The target is cellular retinoic acid-binding protein 1 from Gadus: MVDQFVGTWKMSLSENFDEYMRAIGVGMASRQVGNVIKPKFIVSVAEGVISMKTQSTFKSTEIKFKLDEEFEERTADDRVTKVGSTIVSFINGKLVQKQTWDGRSTTLERALESGKLITTCTAGDVVAVRTYEREA

The starting binder is a nanobody, numbered sequentially along its chain: QVQLQESGGGLVQPGGSLRLSCAASGFTLSTYAMSWVRQAPGEGREWVSSIGENTDSGYYADSVKGRFTIARDNVKNTLYLLMDSLKSDDTAVYYCAREGDRFGAIDSWGQGTQVTVSS

All structures and binding outcomes here are computer predictions, not measurements.

If we swap in T55S/Y59W/E99D, does the binder hold the target any differently? Yes, it is predicted to hold on better, and this variant becomes the baseline for the next step. In the binder's CDR2 loop, W59 gives up tyrosine's hydrogen bond to target T57 but covers more surface, lying against V33 and T57 as well as I37 and F58. Binder S55 keeps threonine's bond to the T57 backbone. In CDR3, the shorter D99 still bonds to target S30 and trades contact with F58 for a salt bridge to K59. Broader packing and charge pairing plausibly help, but the pose also shifts, and no single mutation can take the credit.

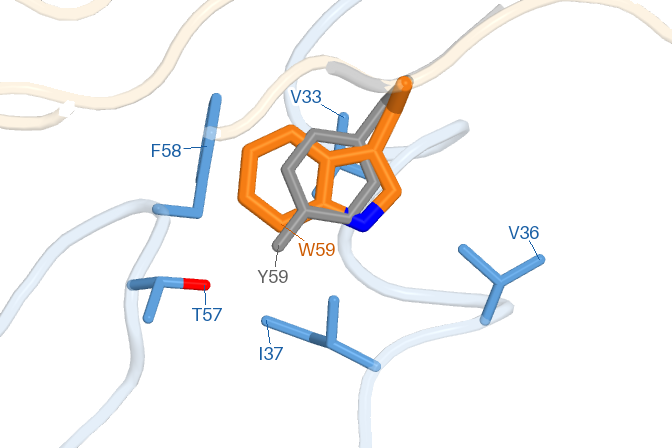
Y59W, with the old side chain in gray, the new one in orange, and target V33, I37, T57 and F58 in blue. The close-ups each come from a single predicted structure, whose polar contacts are dashed; the text follows the consensus of the predictions, so the two can differ.

Is A105R a stronger or weaker binder than the baseline? Stronger, by prediction, so it carries forward. Like alanine, this CDR3 arginine only grazes target G25 and G27, but it also reaches toward target D102, suggesting some electrostatic attraction. Elsewhere, binder R102 picks up target V83, while binder Y32 and G100 lose hydrogen bonds.

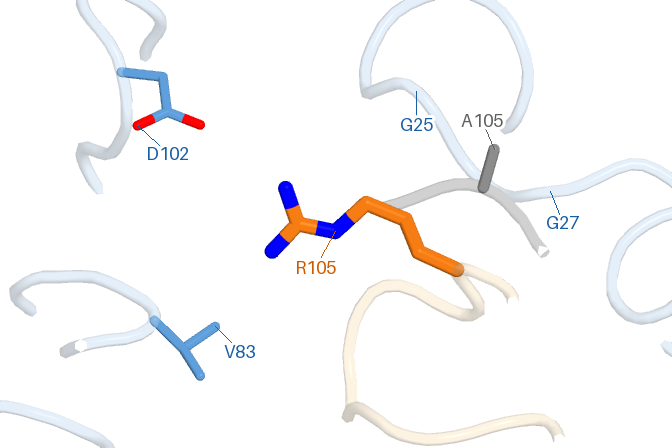
A105R with target G25, G27, V83 and D102.

Would S35L bind more weakly or more strongly? More weakly, the model predicts, so serine stays. Both side chains at this CDR1 position merely brush target A29, so leucine adds bulk without useful packing. Binder R102 also slips off target V83, though the contacts offer little further explanation.

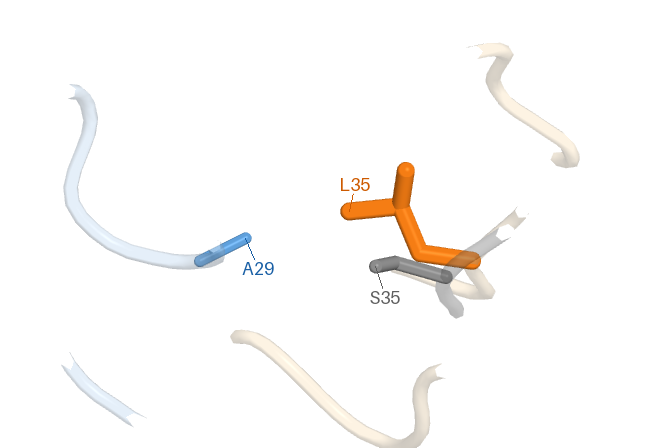
S35L beside target A29.

What is the best estimate for S50N: does it strengthen, weaken or preserve binding? It sharply weakens predicted binding and is dropped. Binder S50, in CDR2, sits just within reach of target A29, V33 and F58. With asparagine, the model finds no reliable placement for the binder. A larger polar group may fit poorly against this hydrophobic patch.

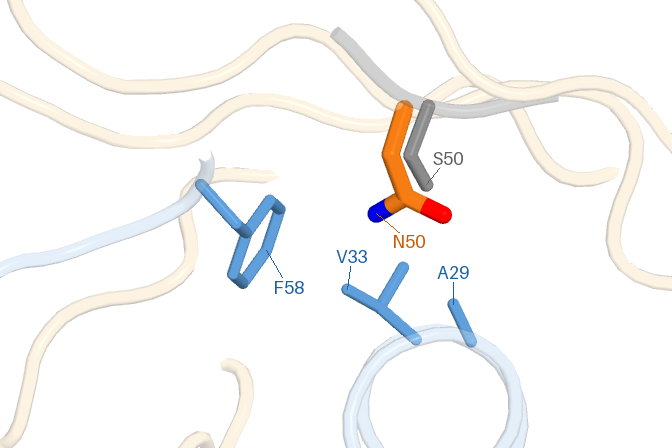
S50N with target A29, V33 and F58.

Is S35R/S55T/D99L predicted to strengthen or weaken binding? To weaken it greatly, so the baseline stands. No trustworthy pose emerges, leaving only the old contacts to reason from. Leucine cannot reproduce D99's bonds to target S30 and K59, and arginine puts a long, charged chain where serine skimmed target A29. Either seems a likelier cause than threonine at 55, which bonds to the target T57 backbone in the starting design.

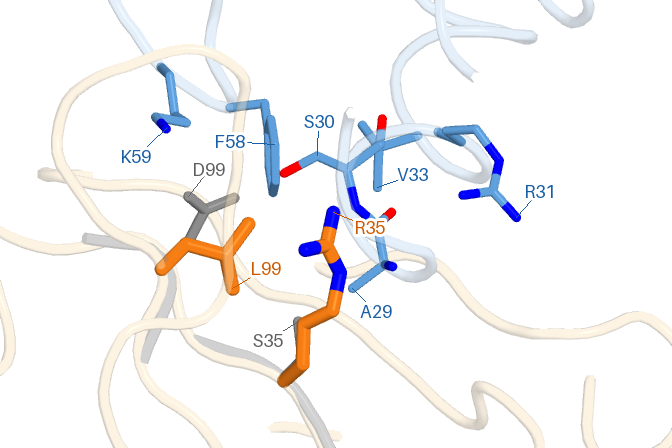
S35R and D99L laid onto the earlier design's pose, with target A29, S30, F58 and K59.

Is S50G/D101K/R102K an improvement or a regression? A large predicted regression, and it is discarded. In CDR3, K102 loses arginine's salt bridge to target E73 and rests on I63, while the backbone of residue 101 switches from target K59 to E62. Binder G50 retains only a faint touch on target F58. The pose shifts, and binder S55 loses its hydrogen bond. Keeping a positive charge at 102 does not preserve its pairing here, though any of the three mutations could be responsible.

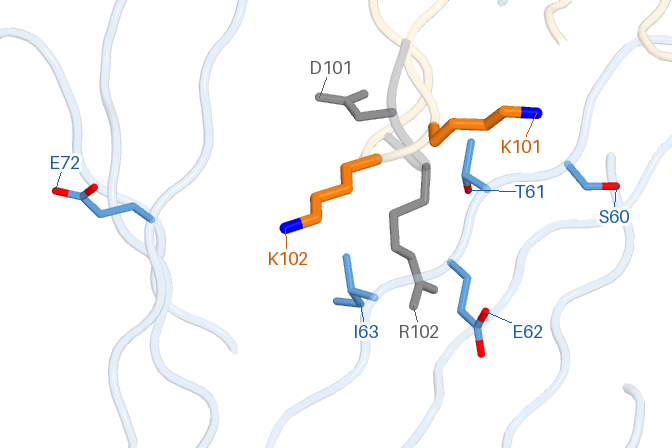
R102K and D101K, with the old binder laid onto the new pose, near target S60, E62, I63 and E72.

Does W59Y/D99I/R105P change the binder's grip? Yes, the modelled grip loosens, and the baseline stays. Binder Y59 hydrogen-bonds to target T57 and the F58 backbone, and P105 settles against target D78. Isoleucine at 99 meets target A29 and F58 but forfeits the bonds to S30 and K59. The shifted pose brings new salt bridges, from binder E53 to target K59 and binder D101 to target R74, which apparently fail to compensate.

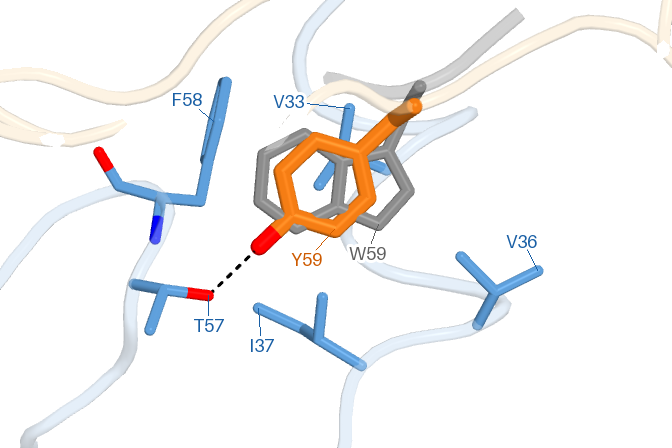
W59Y with target V33, I37, T57 and F58.

Does S35H make a stronger or weaker binder? A stronger one, as computed, and it becomes the baseline. Where serine hardly reached target A29, histidine nestles against both A29 and F58. Since leucine fared worse here, size alone is an unlikely explanation. A compact, flat, partly polar ring seems to suit the space.

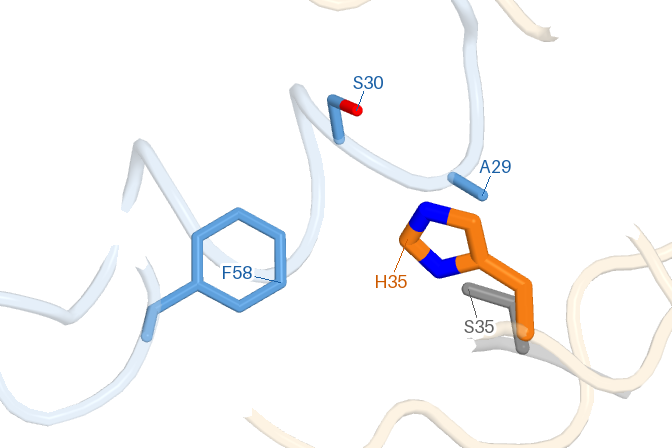
S35H with target A29, S30 and F58.

Would F103G bind more weakly or more strongly? Probably neither: the prediction is roughly equal, and F103 stays. Removing this CDR3 ring ends its contact with target W101, leaving glycine loosely near target G25, V26 and G27. Binder framework residue V37 also parts from target M28. Both contacts appear dispensable.

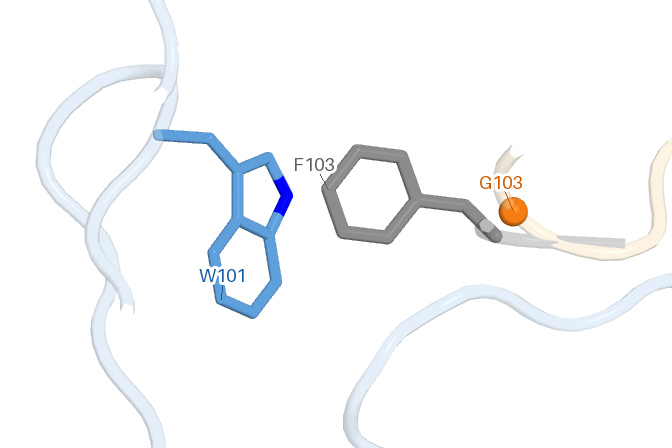
F103G beside target W101.

Does H35S/D99E/R105G strengthen, weaken or preserve binding? It weakens binding severely, by this estimate, and is set aside. Serine surrenders histidine's packing against target A29 and F58, and glycine removes the salt bridge that R105 makes with target D102 in the current baseline. Binder E99 still bonds to target S30 but no longer pairs with K59. The pose shifts too. All three positions changed in earlier gains, so the losses may add up.

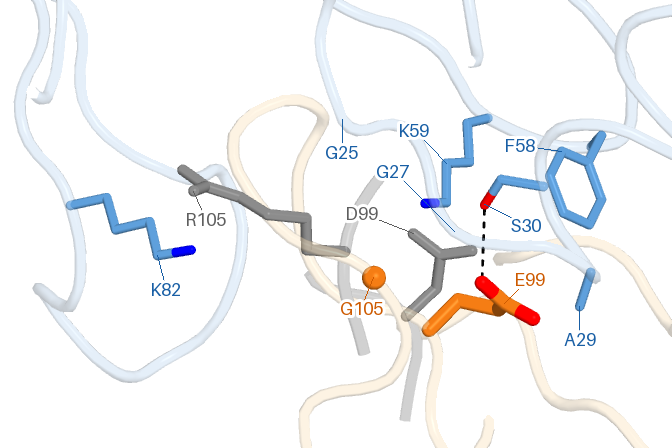
D99E and R105G with target G25, G27, A29, S30 and K59.

Is R98S predicted to strengthen or weaken binding? Neither, so the baseline keeps R98. This CDR3 arginine has no consistent target partner, whereas serine hydrogen-bonds to target R79, which also meets binder V2 and F27. Removing a positive charge may let R79 approach, but the loss of other contacts, including binder G104's bond to target S30, could cancel the benefit.

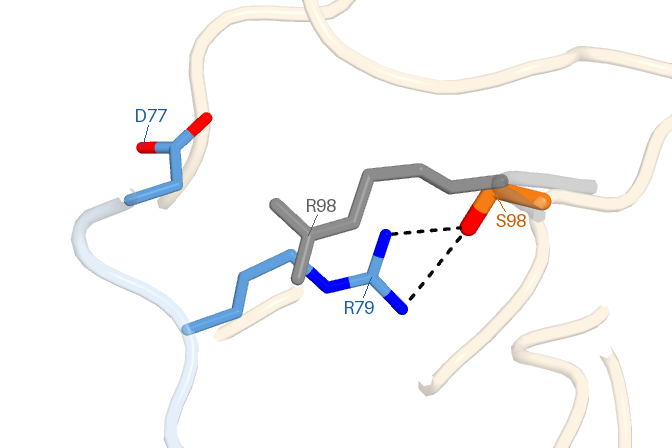
R98S with target D77 and R79.

In binding terms, is G104I an improvement or a regression? Neither; it is modelled as on par and is not kept. Glycine's backbone bonds to target G27 and S30 disappear, and isoleucine only skims target T75. Binder R105 also ends up near the like-charged target R104. The contacts do not explain why this CDR3 change costs so little.

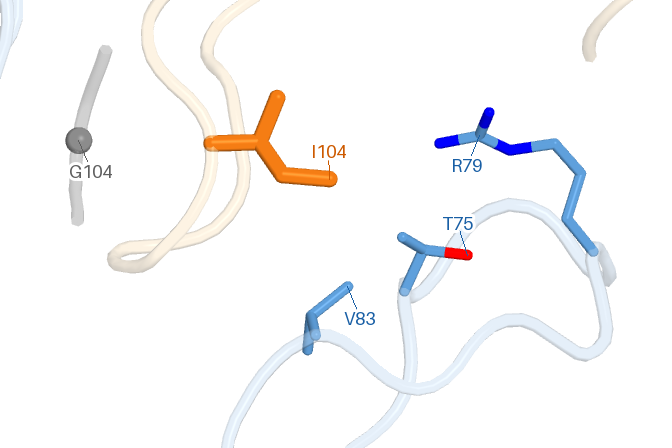
G104I, with the old binder laid onto the new pose, near target T75, R79 and V83.

If we swap in H35Y, does the binder hold on any differently? Yes, its predicted hold is far weaker, so histidine remains. Tyrosine still lies against target A29 and F58 and even adds a hydrogen bond to S30. However, binder G104 loses its backbone bond to target G27, and binder V37 leaves target M28. Similar losses were tolerated in the previous step, so the trouble may instead be that the longer ring crowds this site.

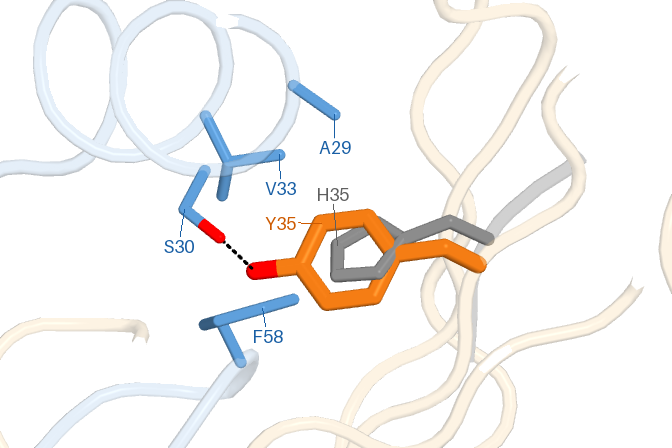
H35Y with target A29, S30, V33 and F58.

Is G52N/D101E/G104L stronger or weaker than the baseline? Much weaker in the prediction, with no dependable pose, and it is dropped. In the baseline, CDR2's G52 lies lightly against target T57 and F58, while binder D101 and G104 bond through their backbones, the first to target K59 and the second to G27 and S30. Because 104 tolerated isoleucine, crowding at 52 is a reasonable suspect, but this step does not isolate it.

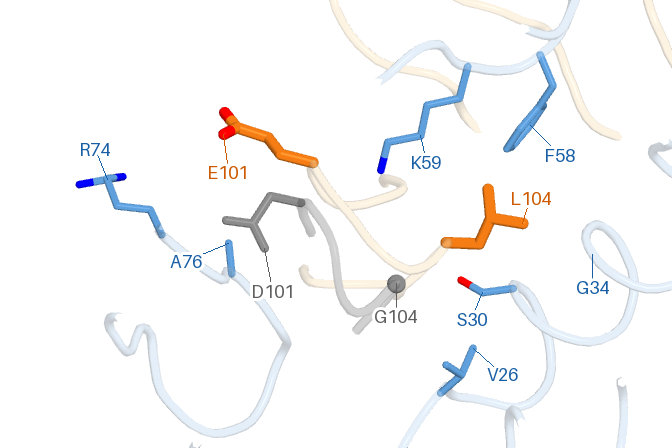
G104L and D101E with target V26, S30, F58, K59 and R74.

Would A33D bind more weakly or more strongly? Far more weakly, the model expects, so alanine stays. Both residues at this CDR1 position touch target F58 and K59, and aspartate adds a salt bridge to K59. Yet binder H35 loses its packing with target F58, E53 its backbone bond to F58, and W59 its contact with target V33. A charge beside the phenyl ring seems to disturb more than the new pairing repays.

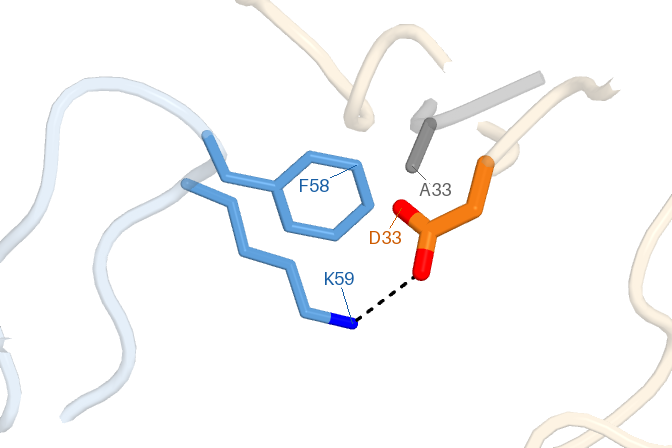
A33D with target F58 and K59.

Should we expect G100D to strengthen, weaken or preserve binding? The prediction is that it preserves binding, and the baseline is unchanged. In CDR3, glycine's slight touch on target K59 becomes a hydrogen bond, though through the backbone rather than the new acid group. Binder G104 meanwhile loses its bond to target S30, perhaps making an even trade.

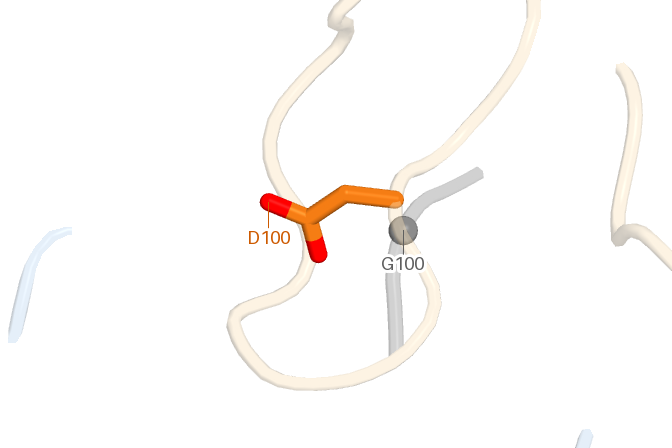
G100D, with no target residue close enough to be drawn.

Is S57N predicted to strengthen or weaken binding? Neither; it stays about the same, and S57 is retained. Asparagine at this CDR2 position sits more snugly against target T57 than serine does. It adds no hydrogen bond, however, and the extra contact seems to count for little.

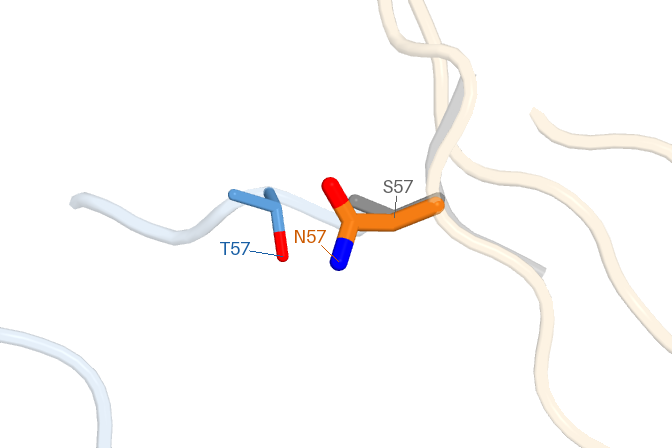
S57N beside target T57.

Is G100Q an improvement or a regression? Neither, as predicted binding is level with the baseline, which keeps glycine. Glutamine exchanges a glancing contact with target K59 for equally light ones with T75 and T81, and binder G104 loses its bonds to target G27 and S30. Together with G100D, this suggests that a side chain at 100 has little to grip.

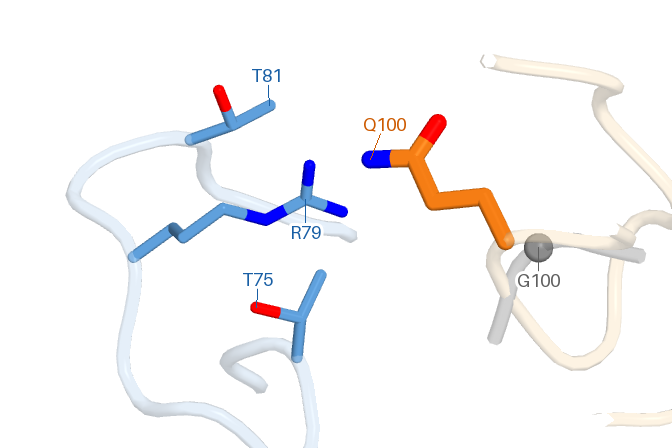
G100Q with target T75, R79 and T81.

The best design overall carries S35H/T55S/Y59W/E99D/A105R. It has a confidently modelled interface and is predicted to bind far better than the starting nanobody: QVQLQESGGGLVQPGGSLRLSCAASGFTLSTYAMHWVRQAPGEGREWVSSIGENSDSGWYADSVKGRFTIARDNVKNTLYLLMDSLKSDDTAVYYCARDGDRFGRIDSWGQGTQVTVSS

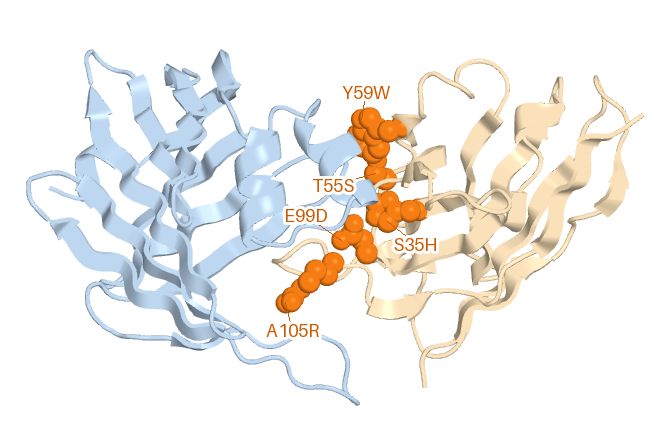
The final complex, with the target in pale blue, the binder in pale orange and the side chains that differ from the start as orange spheres.

What does this target want from a binder? The predictions favor a close fit around its hydrophobic patch of A29, V33, I37 and F58. The binder supplies a small A33, a compact H35 ring and a broad W59, with framework W47 against target A29 and Q32. Binder E53 and S55 secure the neighboring target backbone with hydrogen bonds.

Around that patch, the predictions favor complementary charges: a short acid at binder 99 for target K59 and S30, and arginines at 102 and 105 for target E73 and D102, respectively. Only H35 and R105 show their benefit as single mutations; the case for W59, D99 and R102 rests on combined changes.

The main thing to avoid is crowding or charge near target A29 and F58, where aspartate at binder 33, leucine or tyrosine at 35, and asparagine at 50 all lower predicted binding. Binder positions 57, 98, 100, 103 and 104 tolerate the single mutations tried but gain nothing from them. In these models, an extra hydrogen bond or salt bridge seems to matter less than keeping that central fit intact.